Changing a minibinder against an AhpC/TSA family protein

The target is an AhpC/TSA family protein, with the sequence MKKYSIIFIFLLTIIACNKRKLSEDEEHLNMYFNEKQHTDLSKLNNYFIVVISGNCGSCTEKTIKFLKQLGDRKNYKFSDYKKIVIIPRNNSEVLDSMKNTNIEFIVDEGFELEKYGVNFQRNAFFEFKKSQLFYKDWLYLDNVDTISKKYGFILK

The starting minibinder has the sequence QEFYFAPTRSDIERFIRWYEEDYLAPQARAPRGSSREARRRQQFNRRARERYRQYLRLLAAMQ

A model of the two together, with the target as the first chain:
Amino acid sequence: MKKYSIIFIFLLTIIACNKRKLSEDEEHLNMYFNEKQHTDLSKLNNYFIVVISGNCGSCTEKTIKFLKQLGDRKNYKFSDYKKIVIIPRNNSEVLDSMKNTNIEFIVDEGFELEKYGVNFQRNAFFEFKKSQLFYKDWLYLDNVDTISKKYGFILK
Amino acid sequence: QEFYFAPTRSDIERFIRWYEEDYLAPQARAPRGSSREARRRQQFNRRARERYRQYLRLLAAMQ
């Protein structure tokens, strides 16, 4: 009984720590969007945010392939999700290739998001459900495939 | 088709100047708020300080 009580308390501590980390990321994203993009994220319901860090060209290439599939596909579970991508530099080829999708690109020239603790060393994927940050992961090479499968795609 | 968007030296120097000149000084003069606001400010300060230190190292590596 004492052994299982200690394990239960430890698990509750881990769950609370994870929820606090998500709450911190949510607060920082809210501040960035409110102050720099004049957007109240609390008025959005279900949506994705992808932050491109700029540190890995091959990771970003694969992330862009995932994003194109996410934005091109119609009549699926996430068709009505708003999809926001923050990119640190204007790239007309990338933006033009997705202009006919429901992806909204935000070009954060000068890395202003760094002032809000938003830009990470890796590309980051965020899912918001009912206006709350529900899921966060990193978009590095192998993990992009894992995330893609989670959302119903196979990348080539 | 280059997908590398790393911050330039100018981007890094701009962040460092902002942190030293515009961020630290206002924080030193900030009035006392609620304990919840103080904790939020402390959390934000930790992330800003961590990034500042990382950028100082990166700038040193760029010469």
């Amino acid at each position: 009984m004492k052994k299982y009580s200690i394990i239960f308390i430890f698990l509750l501590t881990i769950i609370a720590c994870n929820k606090r980390k998500l709450s911190e990321d949510e607060e920082h994203l809210n501040m960035y969007f409110n102050e720099k993009q004049h957007t109240d994220l609390s008025k959005l319901n279900n949506y994705f945010i992808v932050v491109i860090s700029g540190n890995c060209g091959s990771c970003t290439e694969k992330t862009i392939k995932f994003l194109k599939q996410l934005g091109d596909r119609k009549n699926y579970k996430f068709s009505d999700y708003k999809k926001i991508v923050i990119i640190p530099r204007n790239n007309s080829e990338v933006l033009d290739s997705m202009k006919n999708t429901n992806i909204e690109f935000i070009v954060d020239e000068g890395f202003e998001l760094e002032k809000y603790g938003v830009n990470f060393q890796r590309n980051a994927f965020f899912e918001f459900k009912k206006s709350q940050l529900f899921y966060k992961d990193w978009l590095y090479l192998d993990n992009v495939d894992t995330i893609s499968k989670k959302y119903g795609f196979i990348l080539k | 088709q280059e997908f590398y968007f790393a911050p330039t030296r100018s981007d890094i120097e701009r962040f460092i100047r902002w942190y030293e000149e515009d961020y630290l000084a206002p924080q030193a003069r900030a009035p006392r708020g609620s304990s919840r606001e103080a904790r939020r400010r402390q959390q934000f300060n930790r992330r800003a300080r961590e990034r500042y230190r990382q950028y100082l190292r990166l700038l040193a590596a760029m010469q």

All structures and binding effects described here are computed predictions, and none has been measured.

The first variant changes the starting binder, the initial baseline, by p.Ala6Gln and p.Arg40Lys. Ala6, in the opening loop, hydrogen-bonds through its backbone to target Gly54 and Arg89, while Arg40, in helix 2, forms a salt bridge with target Glu27. The changes are predicted to make the binder bind worse. No reliable pose emerges, so the contacts cannot show which change is responsible. The baseline stands.

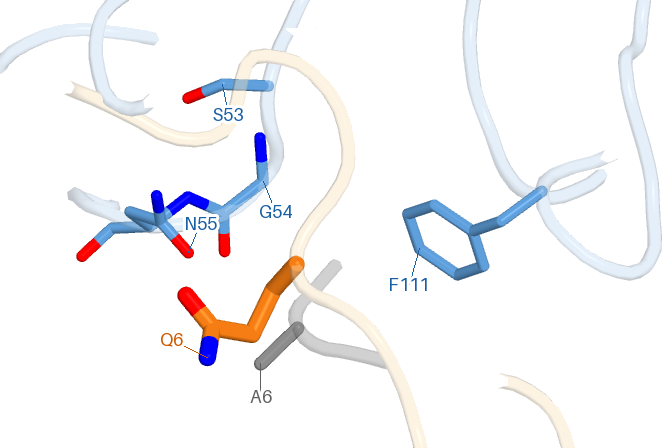
p.Ala6Gln overlaid on the baseline pose near target Gly54 and Asn55, with the old side chain gray, the new one orange and target residues blue. Each close-up shows one of several predicted models, with close polar atoms joined by dashes; some don't hold up in repeat predictions, and the text doesn't count them.

Next come p.Arg14Gln and p.Arg47Tyr. Arg14, in helix 1, only grazes target Gly110 and Glu112. Arg47, in helix 2, forms salt bridges with target Glu24 and Asp25, lies against His28 and hydrogen-bonds to the Gly117 backbone. With this variant, binding is expected to decrease relative to the baseline. Its placement is uncertain, but neutral tyrosine cannot form salt bridges, which is a plausible cost. Neither change is kept.

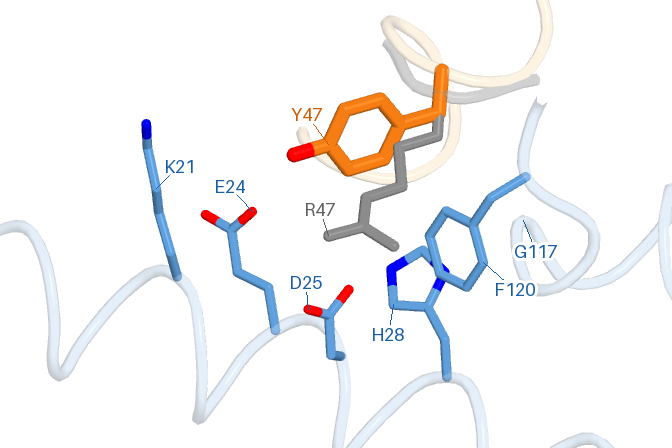
p.Arg47Tyr overlaid on the baseline pose near target Glu24, Asp25 and His28.

Another variant pairs p.Arg47Tyr with p.Glu2Gln, at a loop residue whose backbone hydrogen-bonds to target Asn91. This combination tends to worsen predicted binding and is set aside. Again the pose is unresolved. Tyr47 has now accompanied a decline with two different partners, which casts suspicion on it without isolating it.

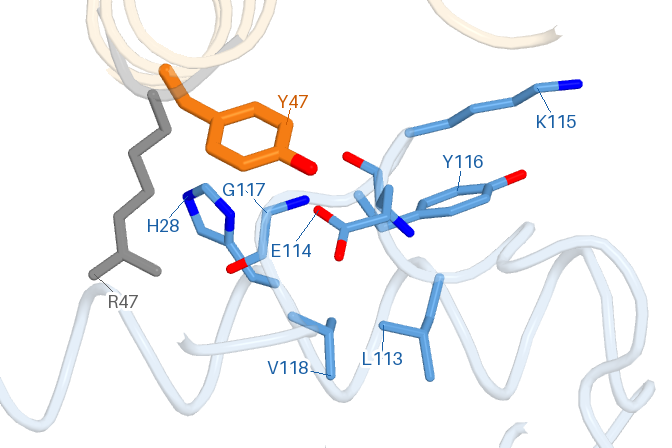
p.Arg47Tyr overlaid on the baseline pose near target His28, Tyr116 and Gly117.

The changes p.Asp11Leu and p.Arg51His alter two charged residues. Asp11, in helix 1, pairs with target Arg89 and touches Gly110 and Phe111; Arg51, in helix 2, pairs with target Glu114. Modelled binding under these changes is impaired, and the baseline stays. There is no dependable pose, but leucine is uncharged and histidine is short and mostly neutral, so either could cost a salt bridge.

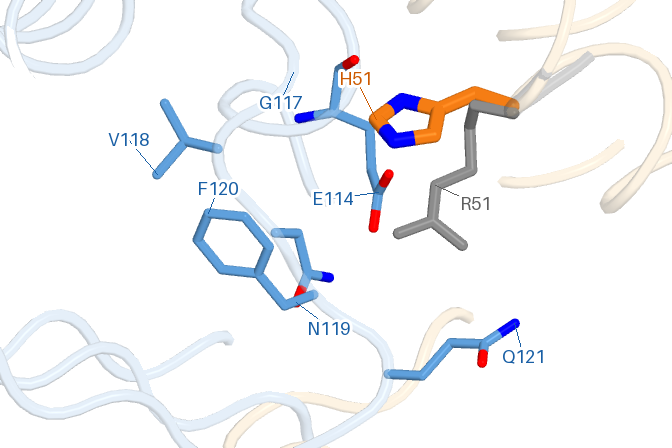
p.Arg51His overlaid on the baseline pose near target Glu114, Asn119 and Gln121.

Now take p.Ala6Pro and p.Arg14Lys, replacing the alanine that bonds to target Gly54 and Arg89 and the arginine at the edge of the interface. The prediction is a probable improvement, and both changes enter the baseline. Pro6 keeps the backbone bond to Arg89 but, lacking an amide hydrogen, loses the one to Gly54. Lys14 makes no lasting contact. Binder Phe3 gains target Glu93, and binder Phe5 trades target Ile52 for Val94. Proline may stiffen the loop in a useful shape, though its effect cannot be separated from that of Lys14.

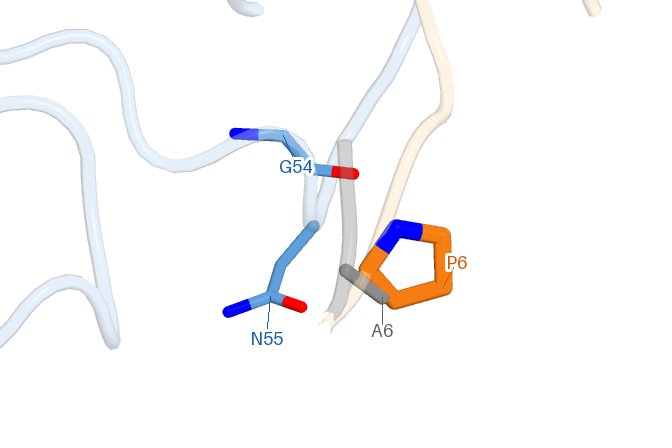
p.Ala6Pro beside target Gly54 and Asn55.

The following variant carries p.Phe3Pro and p.Trp18His. Loop residue Phe3 nestles among target Gly57, Thr60, Glu61, Ile64, Glu93 and Val94, and Trp18, in helix 1, rests on target Lys115. Introduce these changes and the result is a large decline in predicted binding, so both are dropped. No trustworthy pose is found. Both replacements are smaller, and proline in particular seems unlikely to cover the surface that the phenyl ring does.

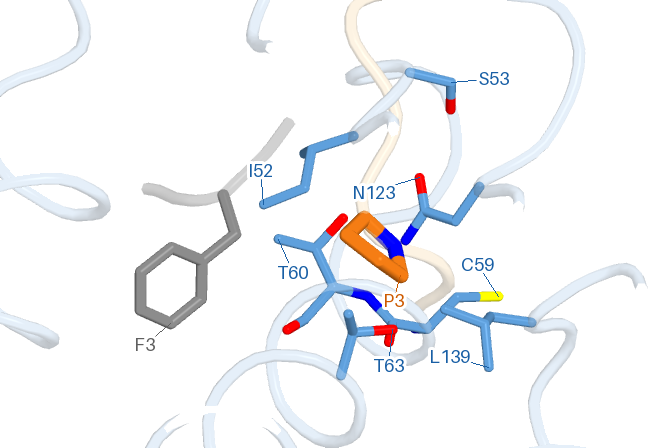
p.Phe3Pro overlaid on the baseline pose near target Ile52, Ser53 and Thr60.

With p.Arg47Asp and p.Tyr55Arg, both changes fall in helix 2. Arg47 engages target Glu24, Asp25, His28 and Gly117, while Tyr55 lies against target Glu114 and hydrogen-bonds to it. The pair makes the binder bind worse in the model and is not kept. Asp47 has no stable contact, and binder Gln43 and Arg46 lose target Glu24. Arg55 forms a salt bridge with Glu114, but binder Arg51 loses its own. Probably the acidic patch repels the aspartate, while the new arginine merely takes over an existing partner.

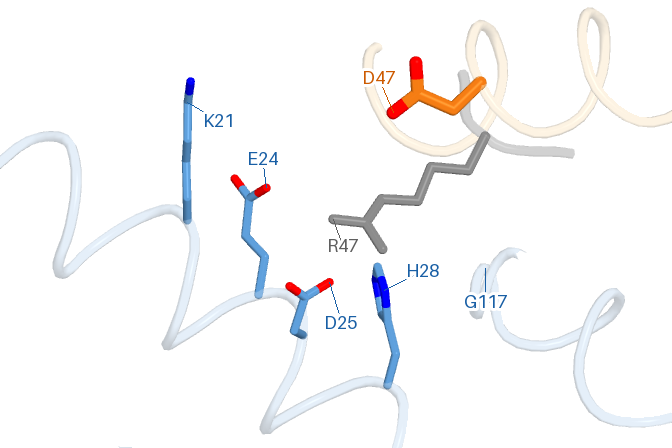
p.Arg47Asp near target Glu24, Asp25 and His28.

The next variant combines p.Phe44Gln with p.Arg47His. Phe44, in helix 2, sits against target His28, Met31 and Tyr116, beside the acidic patch held by Arg47. Binding is expected to fall relative to the baseline, which remains in place. Gln44 only brushes target Met31, Lys115 and Tyr116. His47 retains Gly117 but forms no salt bridges, and binder Arg51 loses target Asn119. Both reduced nonpolar packing and lost charge pairing could contribute.

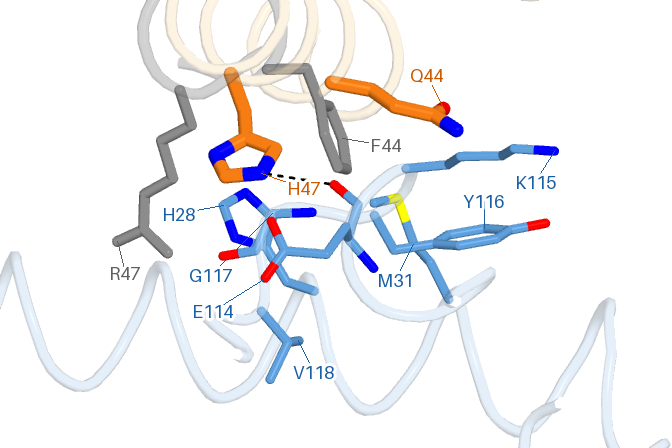
p.Phe44Gln and p.Arg47His near target His28, Met31, Tyr116 and Gly117.

Consider p.Arg40Asn and p.Phe44Leu. In this baseline Arg40 simply rests against target Glu27, and Phe44 covers target His28, Met31 and Tyr116. The pair tends to leave predicted binding about where it is, and the baseline is unchanged. Leu44 reaches the same partners as phenylalanine. Asn40 keeps Glu27 and adds a backbone hydrogen bond to His28, while binder Arg46 loses its salt bridge to target Glu24. Position 44 apparently needs nonpolar bulk more than an aromatic ring.

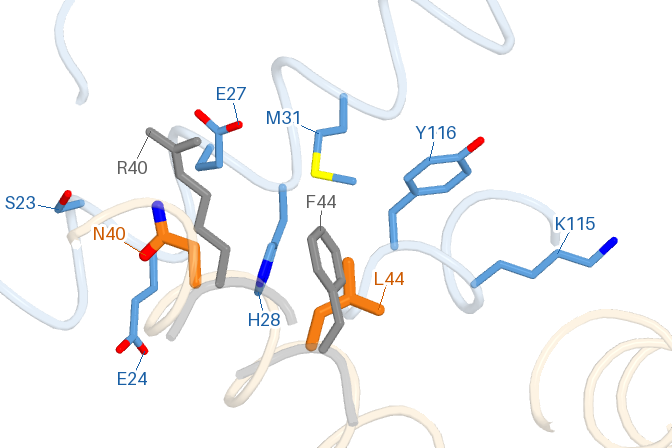
p.Arg40Asn and p.Phe44Leu near target Glu27, His28, Met31 and Tyr116.

The changes p.Phe3Arg and p.Arg47Leu replace the ring that lies by target Ile64 and Val94 and the arginine that pairs with target Glu24 and Asp25. Predicted binding under them is severely impaired, and neither is retained. The pose is too uncertain to read. Putting charge on a partly nonpolar surface and a hydrocarbon beside acids may mismatch both sites.

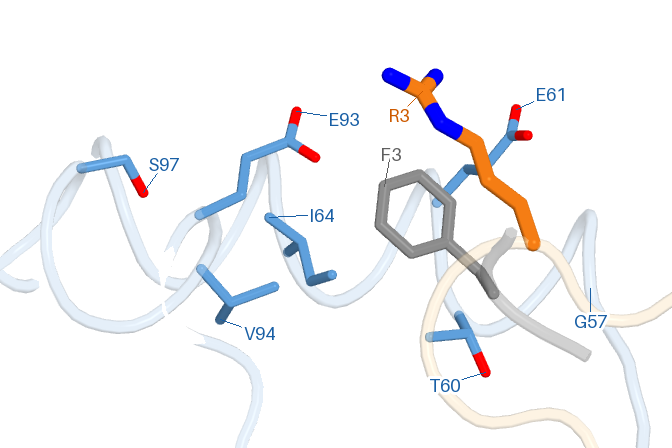
p.Phe3Arg near target Thr60, Glu61, Ile64 and Val94.

Next are p.Tyr4Phe and p.Arg51Leu. Tyr4, in the loop, touches target Asn55; Arg51 forms its salt bridge with target Glu114 and also touches Asn119. The prediction is a probable large impairment, so the baseline holds. No convincing pose results. Losing the charge at position 51 is a likely factor, although the missing tyrosine hydroxyl may also matter.

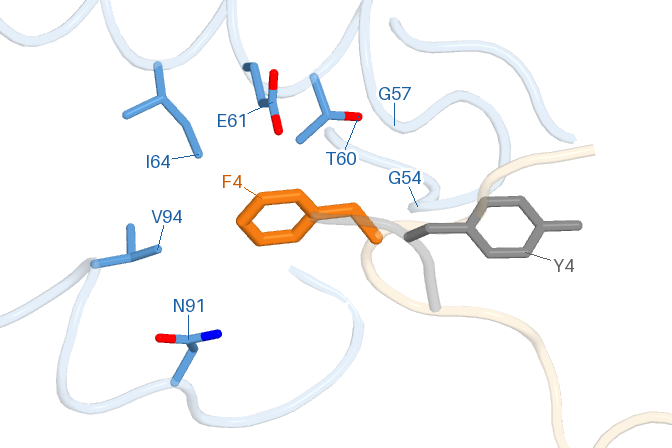
p.Tyr4Phe with target Gly54, Gly57 and Asn91 among the residues drawn.

Another variant carries p.Phe5Leu and p.Gln43Ala. Phe5 fits among target Gly54, Ile87, Pro88, Asn91 and Val94, with a backbone hydrogen bond to Gly54. Gln43, in helix 2, touches target Glu24. Introducing the pair brings a steep decline in predicted binding, and it is discarded. Without a reliable pose the cause is open, but leucine may underfill the site that holds the phenyl ring.

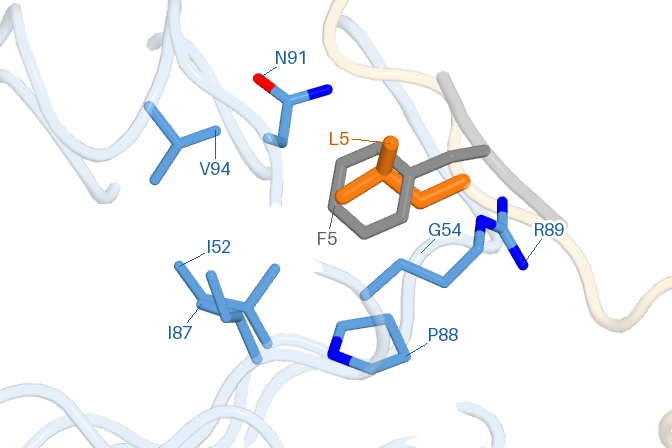
p.Phe5Leu near target Ile87, Pro88 and Val94.

Now come p.Pro6Ser and p.Arg51Ala, at the proline whose backbone bonds to target Arg89 and the arginine paired with target Glu114. They are predicted to make the binder bind worse and are not adopted. Ser6 keeps the backbone bond, but Ala51 scarcely reaches Glu114. The loop contacts also shift: binder Glu2 and Phe3 lose target Glu93, and Phe5 gains target Ile52 and Thr60 while losing its packing against Gly54. A looser loop and the missing salt bridge are both plausible causes.

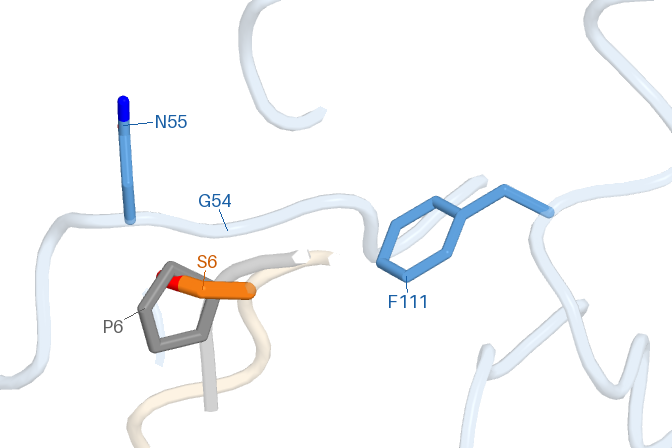
p.Pro6Ser near target Gly54, Asn55 and Phe111.

The variant with p.Asn45Arg and p.Tyr55Trp alters helix 2. Asn45 has no regular partner on the target, and Tyr55 contacts Glu114. Binding is expected to increase relative to the baseline, and both changes are carried forward. Trp55 still hydrogen-bonds to target Glu114 and extends to Phe111 and Gln121, while Arg45 stays clear of the target. Binder Gln43 gains a hydrogen bond to target His28 as Arg47 loses one, Arg51 gains target Gly117, and Glu2 loses its bond to target Asn91. The broader indole ring is the likelier source of the gain, though it is not tested alone.

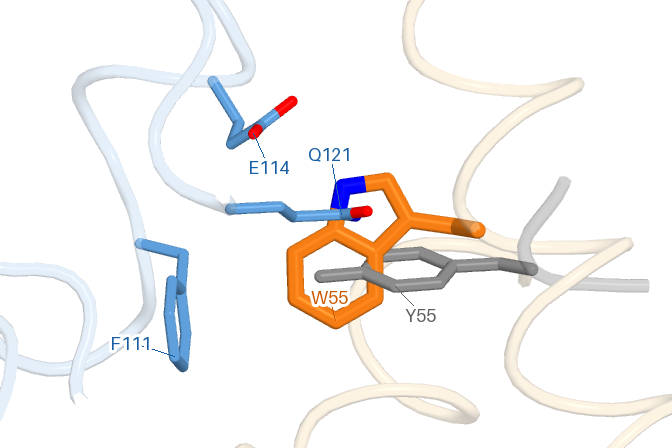
p.Tyr55Trp beside target Phe111, Glu114 and Gln121.

Consider p.Pro6Leu with p.Phe15Lys. Pro6 holds its backbone bond to target Arg89, and Phe15, in helix 1, lies across target Glu114 and Lys115. This pair tends to worsen predicted binding greatly, and the baseline is kept. No clear pose forms. Leucine gives up proline's rigidity, and lysine would replace a flat ring with a positive charge near target Lys115; either might be harmful.

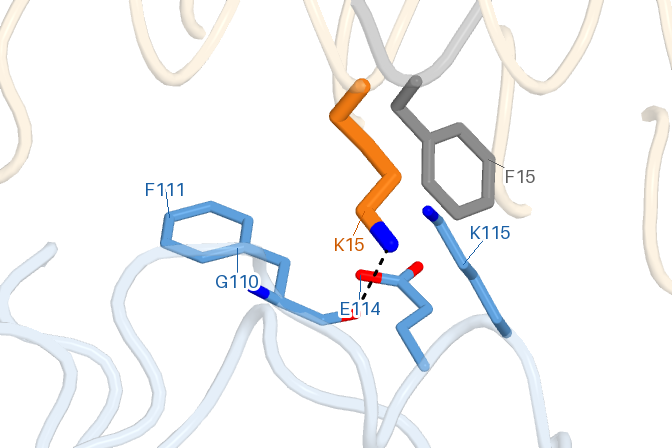
p.Phe15Lys near target Phe111, Glu114 and Lys115.

The next changes are p.Asp22Glu and p.Phe44Met. Asp22, in helix 1, makes no persistent target contact, and Phe44 lies on target His28, Met31 and Tyr116. Modelled binding under these changes is improved, and both join the baseline. Glu22 remains out of contact, and Met44 keeps the same partners as phenylalanine. Binder Phe5 gains target Arg89, Arg40 gains Met31 and Arg51 gains Gln121, while binder Phe15 loses target Lys115 and Gln43 loses hydrogen bonds to Glu27 and His28. Flexible methionine may fit the patch more closely, but these mixed shifts do not clearly explain the gain.

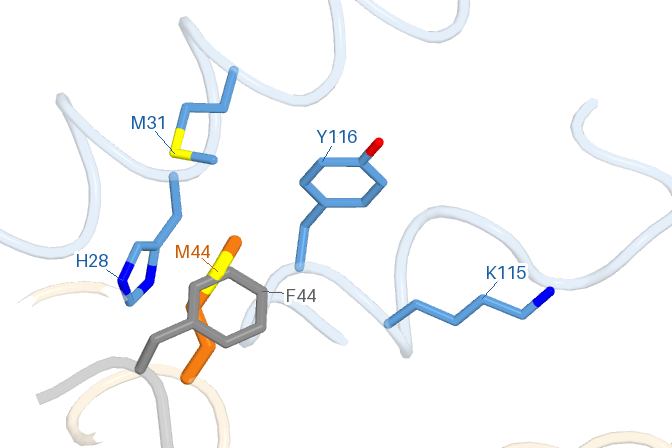
p.Phe44Met near target His28, Met31 and Tyr116.

This baseline is the best design overall, with a confidently modelled interface and far better predicted binding than the start. It carries p.Ala6Pro, p.Arg14Lys, p.Asp22Glu, p.Phe44Met, p.Asn45Arg and p.Tyr55Trp, giving the sequence QEFYFPPTRSDIEKFIRWYEEEYLAPQARAPRGSSREARRRQQMRRRARERYRQWLRLLAAMQ

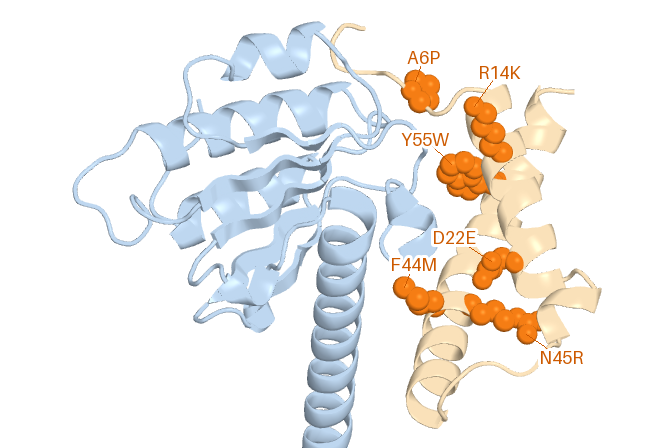
The final complex, with the target pale blue, the binder pale orange and side chains that differ from the start as orange spheres.

Because every variant contains two changes, preferences at single positions remain inferences. In the binder's loop, the predictions favor phenylalanine at 3, against target Thr60, Ile64 and Val94, phenylalanine at 5, against target Ile87 and Pro88, and proline at 6. In helix 1, they favor keeping Asp11 opposite target Arg89, and the aromatic Phe15 and Trp18 over target Glu114 and Lys115.

In helix 2, they favor arginine at 47 for target Glu24 and Asp25, and arginine at 51 for target Glu114. Position 44 suits a nonpolar side chain, with methionine faring best, and position 55 a large aromatic that can hydrogen-bond, such as tryptophan. Position 40 appears more tolerant. The predictions argue against shrinking or charging the loop phenylalanines, making position 44 polar, and removing or reversing the charges at 47 and 51.